The target is a DUF952 domain-containing protein from Hyphomicrobiales.

Target sequence: MTGDVYKILPRDIWQAFSTEGELRLHGVDARDGFVHLSAADQLQETLQLHFAGHDNLVVAAFAVDGLGEGLRWEASRNGVAFPHYYGVLGMAQVTAHFDISHGPAGHVLPDALTQRIA

Starting nanobody, numbered sequentially along the chain: QVQLQESGGGLVAAGGSLRLSCAASGNTFWIGIMGWYRQAPGKERELVASILNNGSTKYADSVKGRFTISRDNAKNTVYLAMASLKPEDTAVYYCAARETGYDDDDGTGPSDMDYWGQGTQVTVSS

Folding the sequences together gives this model.
């Protein structure tokens, strides 16, 4: 697959990632030992199912070509393959990032992100 | 690294009411599901009620219409309002929580839970 994959992060973890240059494992990533990512068509459902009620999120984009062989597509929700990264993500690999807020009707995605994942 | 503290159990007459509370502390951001489970003597632990971050709830058939789960996100606390209690509701009640799966389906069975409280006894006398 080509294009980008995405990571949903709390803003404080994004800020630490930006400062330290590498993403430490948190939450289910720490439990499982790899970074859970989303394809473009998986991002909104993941926000709805697993990040409901959380504001101050950042979505970081990574190019599939930039991640190399550490990126594996493994079956997860509903038997669909999701991108998992076995390695350490670096800030130099981030191709874009987007601020996500949460209003009464759910997450508010900026137009630039909405156009990317459409 | 999440700790769960139950309160509100006790002895109550049949037909009575109790309200259980479960406060979560520690690294709670990643908690996607909280719930109440119970274990009666000689029985396996079973789901009573669960609630997701988005407010969606699930109830055991045996408690529908009598029990209500709710959460206060500001306090990281879930509640179980138990009404019309029956002797069959006598059990140790456990609070449990599960970290979000990010891309996994969220299960609510006892084996799917990541964190457990110590339990609180509810005894319903006839």
């Amino acid at each position: 697959m080509t294009g980008d994959v995405y990571k949903i992060l709390p803003r404080d973890i994004w800020q630490a990632f930006s400062t330290e240059g590498e993403l430490r494992l948190h939450g289910v990533d720490a439990r499982d030992g790899f970074v859970h990512l989303s394809a473009a068509d998986q991002l909104q459902e993941t926000l709805q199912l697993h990040f409901a009620g959380h504001d101050n999120l950042v979505v970081a984009a990574f190019a599939v070509d930039g991640l190399g062989e550490g990126l594996r597509w493994e079956a997860s929700r509903n038997g669909v393959a999701f991108p998992h990264y076995y390695g350490v993500l670096g800030m130099a690999q981030v191709t874009a990032h987007f601020d996500i807020s949460h209003g009464p009707a759910g997450h508010v995605l900026p137009d630039a992100l909405t156009q990317r994942i459409a | 690294q999440v700790q769960l503290q139950e309160s509100g159990g006790g002895l109550v007459a049949a037909g009575g009411s109790l309200r259980l509370s479960c406060a979560a502390s520690g690294n709670t951001f990643w908690i996607g599901i909280m719930g109440w489970y119970r274990q009666a003597p000689g029985k396996e632990r079973e789901l009573v009620a669960s609630i997701l971050n988005n407010g969606s709830t699930k109830y055991a058939d045996s408690v529908k219409g009598r029990f209500t789960i709710s959460r206060d996100n500001a306090k990281n606390t879930v509640y179980l309002a138990m009404a019309s209690l029956k002797p069959e509701d006598t059990a140790v009640y456990y609070c449990a929580a599960r970290e979000t799966g990010y891309d996994d389906d969220d299960g609510t069975g006892p084996s799917d839970m990541d964190y457990w409280g110590q339990g609180t006894q509810v005894t319903v006398s006839s």

All structures and binding outcomes here are computed predictions, not measurements.

## Candidate 1: Gly101→Asn

With Gly101→Asn in the binder's CDR3, the predicted interaction gains considerable strength over the starting design. Glycine only grazes target Val28, His36 and His50, and asparagine extends that light contact to target Thr46 and Phe51. Binder Leu52 also meets target Leu49, and binder Asn53 hydrogen-bonds to the target His50 backbone, although some CDR3 contacts disappear. The side chain may fill spare room and reseat the loop. This candidate becomes the parent.

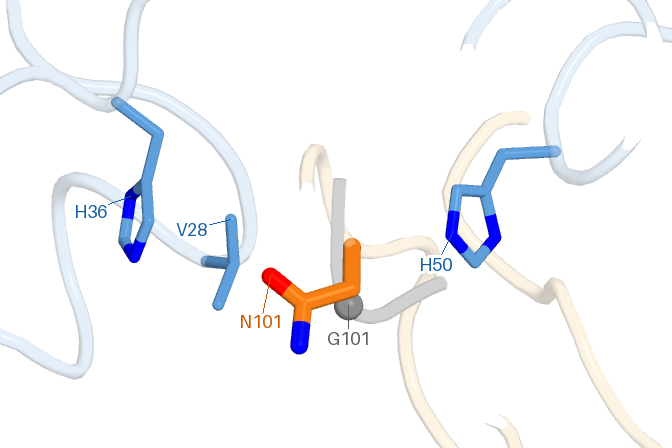
Gly101→Asn beside target Val28, His36 and His50, with the old residue in gray, the new in orange and the target's residues in blue. Only one of the repeated predictions is pictured each time, with dashes for its possible hydrogen bonds; the text follows the consensus of the predictions, so the two can differ.

## Candidate 2: Tyr102→Trp

Tyr102→Trp in CDR3 seems to hurt predicted binding badly. Tyrosine nestles among target Lys7, Ile8, Val28, His36, Thr46 and Phe51 and hydrogen-bonds to the Ile8 backbone. Tryptophan loses that bond and the packing against Ile8 and Val28, suggesting a pocket suited to a smaller ring tipped with a hydroxyl. The parent stays.

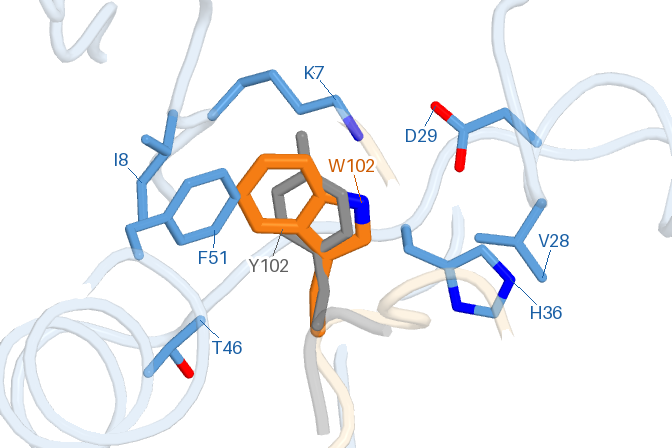
Tyr102→Trp among target residues including Lys7, Ile8, His36 and Phe51.

## Candidate 3: Glu99→Ile/Asn101→Gly

With Glu99→Ile/Asn101→Gly in CDR3, the nanobody is expected to bind worse than the parent. Isoleucine trades glutamate's hydrogen bond to the target Val28 backbone for packing against target Gly27 and Val28. The contacts that binder Leu52 and Asn53 gained in candidate 1 vanish. The return to glycine is the likelier cause, but isoleucine's effect is not isolated. Neither mutation is kept.

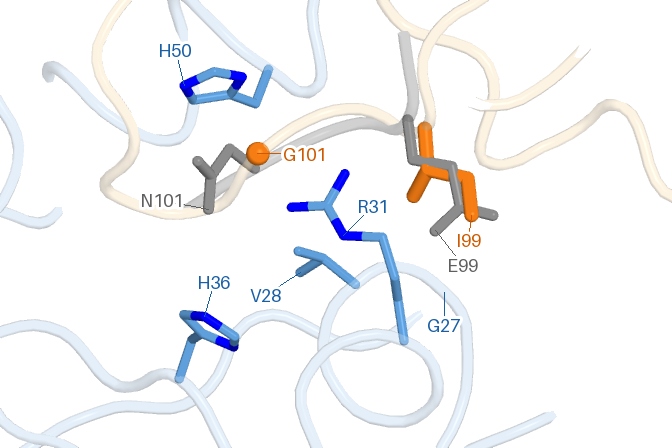
Glu99→Ile/Asn101→Gly with target Gly27, Val28, Arg31, His36 and His50.

## Candidate 4: Asp112→Ala

The modelled interaction of the Asp112→Ala variant loses much strength against the parent. This CDR3 aspartate forms a salt bridge with target Arg77, whereas alanine makes no lasting contact. The charge pair appears important, and aspartate stays.

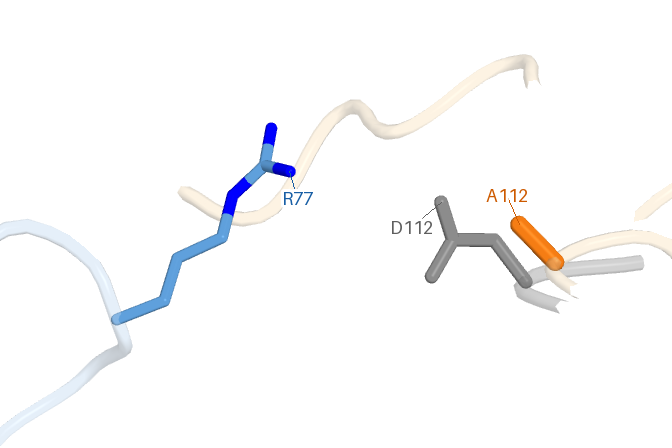
Asp112→Ala and target Arg77.

## Candidate 5: Asn54→Leu

Asn54→Leu in CDR2 appears to do great harm to predicted binding. Asparagine brushes target Gln48, Leu49 and Ala52. Leucine settles against Ala52, while binder Asn53 loses its hydrogen bond to the target His50 backbone. These modest changes do not readily explain so large a loss. The mutation is dropped.

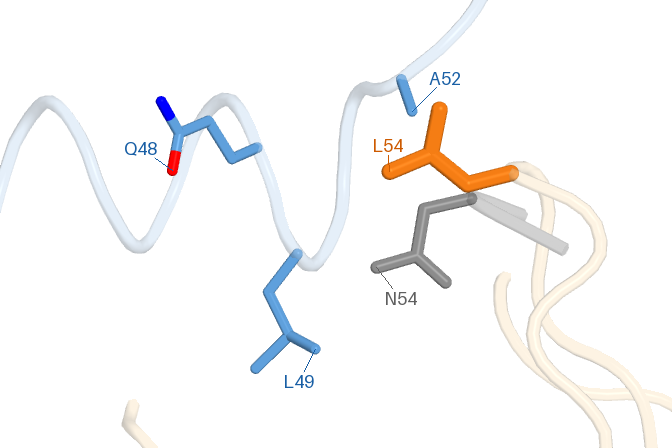
Asn54→Leu near target Gln48, Leu49 and Ala52.

## Candidate 6: Ile33→Thr/Asn101→Gly

With Ile33→Thr/Asn101→Gly in place, the nanobody is predicted to bind far worse. Binder position 33, in CDR1, has no stable target contact with either side chain. Glycine at 101 keeps only a light touch on target Val28 and His50, and binder Leu52 and Thr100 lose their packing against target Leu49 and Phe51, respectively. Undoing candidate 1 could account for the result, though threonine may also disturb the binder's own structure. The parent is unchanged.

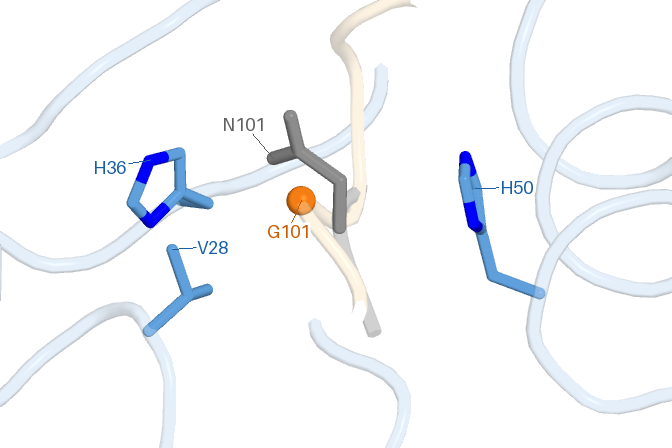
Asn101→Gly beside target Val28, His36 and His50.

## Candidate 7: Asn101→His/Asp104→Leu

The CDR3 pair Asn101→His/Asp104→Leu weakens the computed interaction relative to the parent. Histidine rests against target Val28, and its backbone hydrogen-bonds to target His50. Leucine reaches target Glu45 and Leu49 but gives up aspartate's hydrogen bond to target Ser76 and its packing with Asn78 and Val80. Binder Tyr102 also loses packing against target Thr46. Either mutation could be responsible, and neither is carried forward.

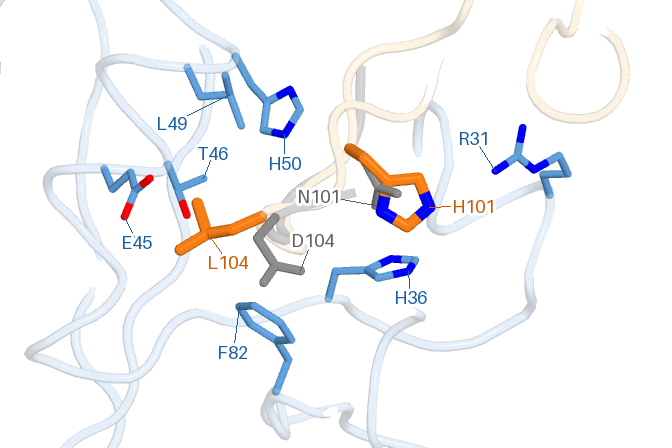
Asn101→His/Asp104→Leu with target residues including Glu45, Leu49, His50 and Phe82.

## Candidate 8: Glu99→Phe

Glu99→Phe seems to help predicted binding. Glutamate's hydrogen bond to the target Val28 backbone gives way to a ring lying against target Gly27, Val28 and Arg31, and binder Phe29 gains contact with target Leu57. Aromatic rings often sit well against arginine, and covering this patch is apparently worth more than the polar bond. This candidate becomes the parent, carrying Phe99 and Asn101.

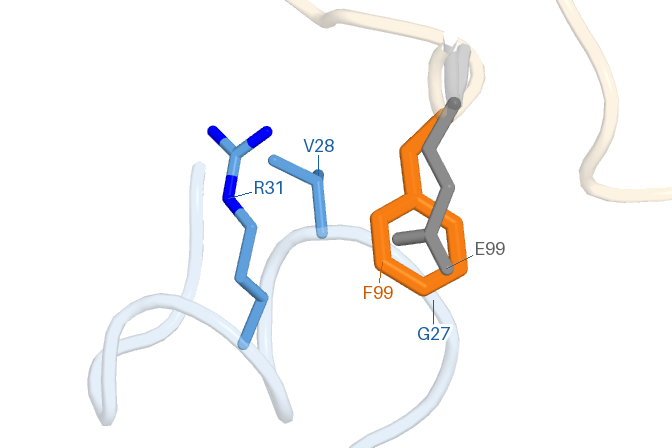
Glu99→Phe beside target Gly27, Val28 and Arg31.

## Candidate 9: Phe99→Trp

With Phe99→Trp, the nanobody is expected to bind worse. Tryptophan still covers target Gly27 and Val28 but no longer packs against Arg31. Fit probably matters more here than ring size, and phenylalanine stays.

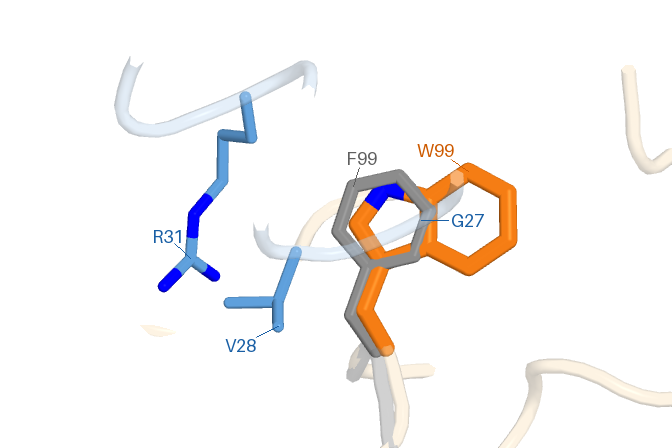
Phe99→Trp beside target Gly27, Val28 and Arg31.

## Candidate 10: Trp30→Tyr/Phe99→Glu

The predicted interaction of the Trp30→Tyr/Phe99→Glu variant loses strength against the parent. In CDR1, tyrosine keeps tryptophan's contact with target His26 and Gly27 but misses Pro10 and Ile13. Glutamate recovers its bond to the target Val28 backbone while giving up packing against Val28 and Arg31. Reversing candidate 8 could explain the loss alone, so the cost of tyrosine is uncertain. Both mutations are dropped.

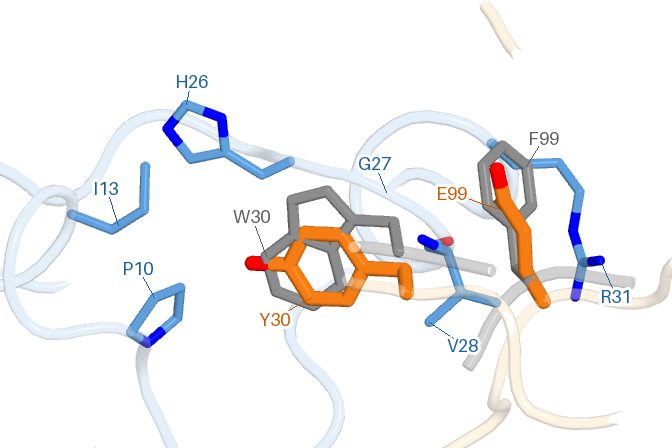
Trp30→Tyr/Phe99→Glu with target Pro10, Ile13, His26, Gly27, Val28 and Arg31.

## Candidate 11: Asp104→Thr

Asp104→Thr seems to hurt modelled binding. Aspartate hydrogen-bonds to target Ser76 and, through its backbone, to target Asn78. Threonine loses those bonds and the packing with target Asn78 and Val80, keeping Phe82 and meeting Glu45 and Thr46 instead. Leucine in candidate 7 also loses the Ser76 bond, which suggests that aspartate anchors CDR3 to this stretch of the target. The parent stays.

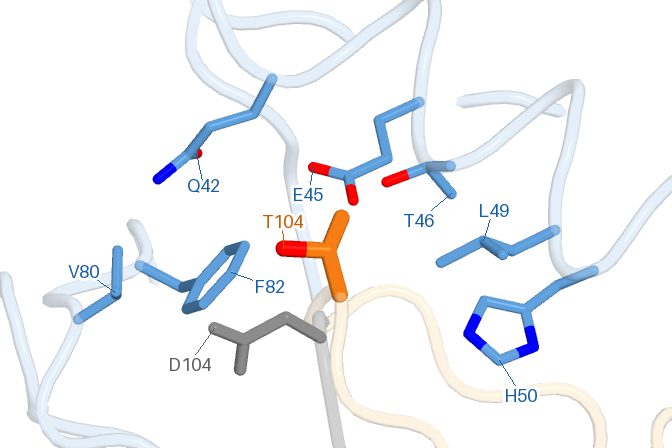
Asp104→Thr among target residues including Glu45, Thr46, Val80 and Phe82.

## Candidate 12: Asp112→Ser

With Asp112→Ser in place, the nanobody is predicted to bind worse. The salt bridge to target Arg77 becomes a hydrogen bond. The loss is milder than with alanine on the earlier parent, consistent with a neutral polar group only partly replacing the charge. Aspartate is retained.

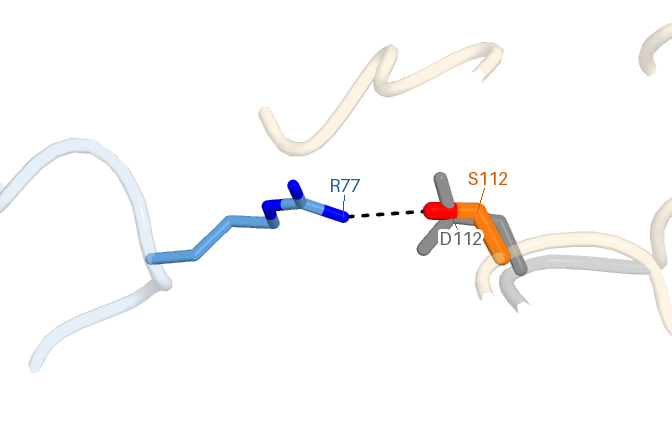
Asp112→Ser and target Arg77.

## Candidate 13: Phe99→Asn/Asp105→Trp

Phe99→Asn/Asp105→Trp in CDR3 leaves the computed interaction much weaker than the parent's. Asparagine merely skims target Gly27 and Arg31, where phenylalanine sits snugly. Tryptophan forfeits aspartate's salt bridge and packing with target Arg77 for a faint contact with target His50. Both losses probably matter, but their shares cannot be separated. Neither mutation is kept.

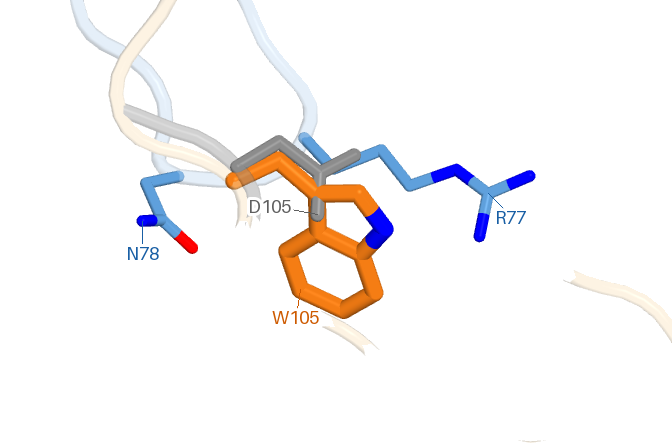
Asp105→Trp with target Arg77 and Asn78.

## Candidate 14: Asn53→Leu/Thr100→Ile

Asn53→Leu/Thr100→Ile appears to help predicted binding. In CDR2, leucine exchanges the hydrogen bond to the target His50 backbone for glancing contact with target His50, Phe51, Ala52 and His54. In CDR3, isoleucine lies against target His50 and Phe51 as threonine does, while binder Asn101 loses packing against His50. The contacts show no obvious gain. Burying more nonpolar surface by these rings may be the reason, but neither mutation can take the credit alone. Both join the parent.

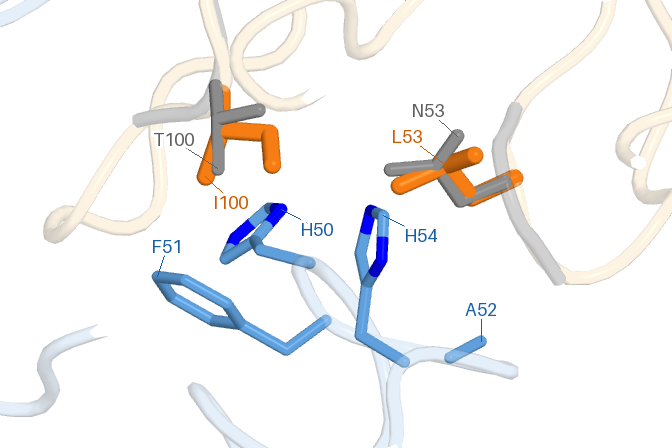
Asn53→Leu/Thr100→Ile beside target His50, Phe51, Ala52 and His54.

## Candidate 15: Phe29→Leu

With Phe29→Leu in CDR1, the nanobody is expected to bind far worse. Phenylalanine spans target Pro10, Phe51, His54 and Leu57, and its backbone hydrogen-bonds to His54. Leucine retains only Pro10, so this site seems to need the ring's reach as well as its hydrophobicity. Phenylalanine stays.

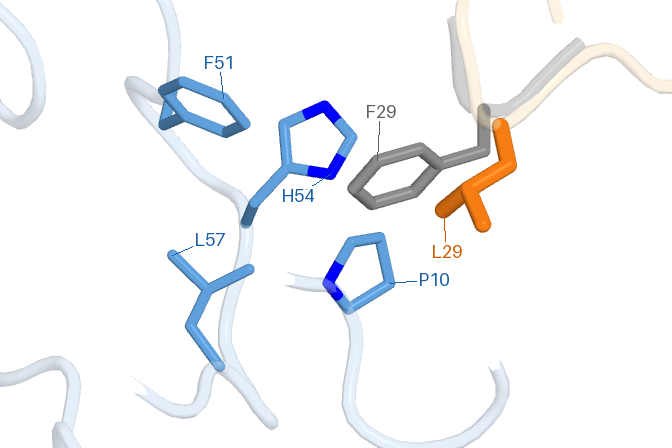
Phe29→Leu with target Pro10, Phe51, His54 and Leu57.

## Candidate 16: Ile100→Asp

The modelled interaction of the Ile100→Asp variant loses considerable strength against the parent. Aspartate gains a hydrogen bond to target His50 but leaves target Phe51. Binder Phe29 loses target Leu57, and binder Tyr102 loses its packing against target Lys7 and its bond to the target Ile8 backbone. A charge beside these rings is probably costly to bury and may unsettle neighbouring contacts. The mutation is dropped.

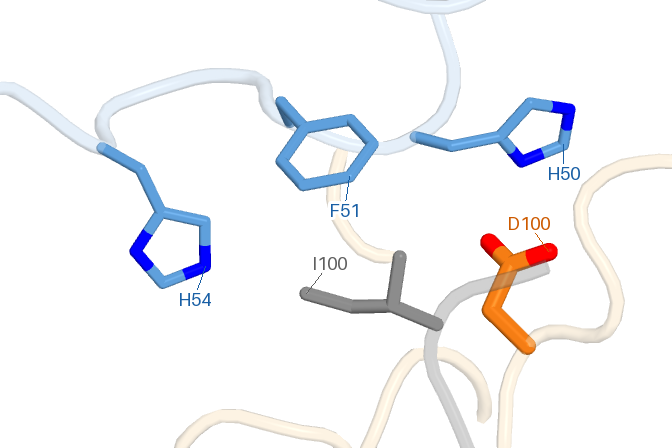
Ile100→Asp near target His50, Phe51 and His54.

## What the target wants

Candidate 14 is the best design overall. It carries Asn53→Leu/Glu99→Phe/Thr100→Ile/Gly101→Asn, has a confidently modelled interface and is predicted to bind far better than the starting nanobody.

Final sequence: QVQLQESGGGLVAAGGSLRLSCAASGNTFWIGIMGWYRQAPGKERELVASILLNGSTKYADSVKGRFTISRDNAKNTVYLAMASLKPEDTAVYYCAARFINYDDDDGTGPSDMDYWGQGTQVTVSS

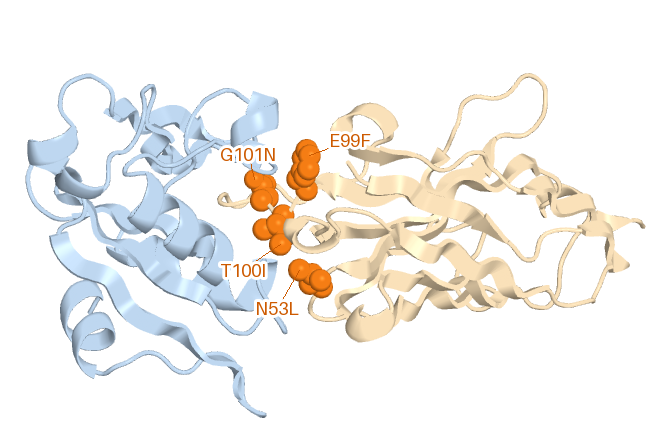
The final complex, with the target in pale blue, the binder in pale orange and the side chains that differ from the start as orange spheres.

The predictions favor an interface carried by CDR3 and CDR1, with aromatic rings matched to their sites. Binder Phe29 spans target Pro10 to Leu57, binder Phe99 covers target Gly27, Val28 and Arg31, and binder Tyr102 bonds to the target Ile8 backbone. Binder Trp30 adds broad contact, though it is never varied alone. Around target His50 and Phe51, they favor asparagine over glycine at binder position 101, along with binder Leu53 and Ile100 as a nonpolar pair.

Along target Ser76 to Asn78, they favor aspartates: binder Asp104 for hydrogen bonds, and binder Asp112 and probably Asp105 for salt bridges to target Arg77. They argue against removing these acids, and against giving the binder tryptophan at 99 or 102, leucine at 29 or 54, or aspartate at 100.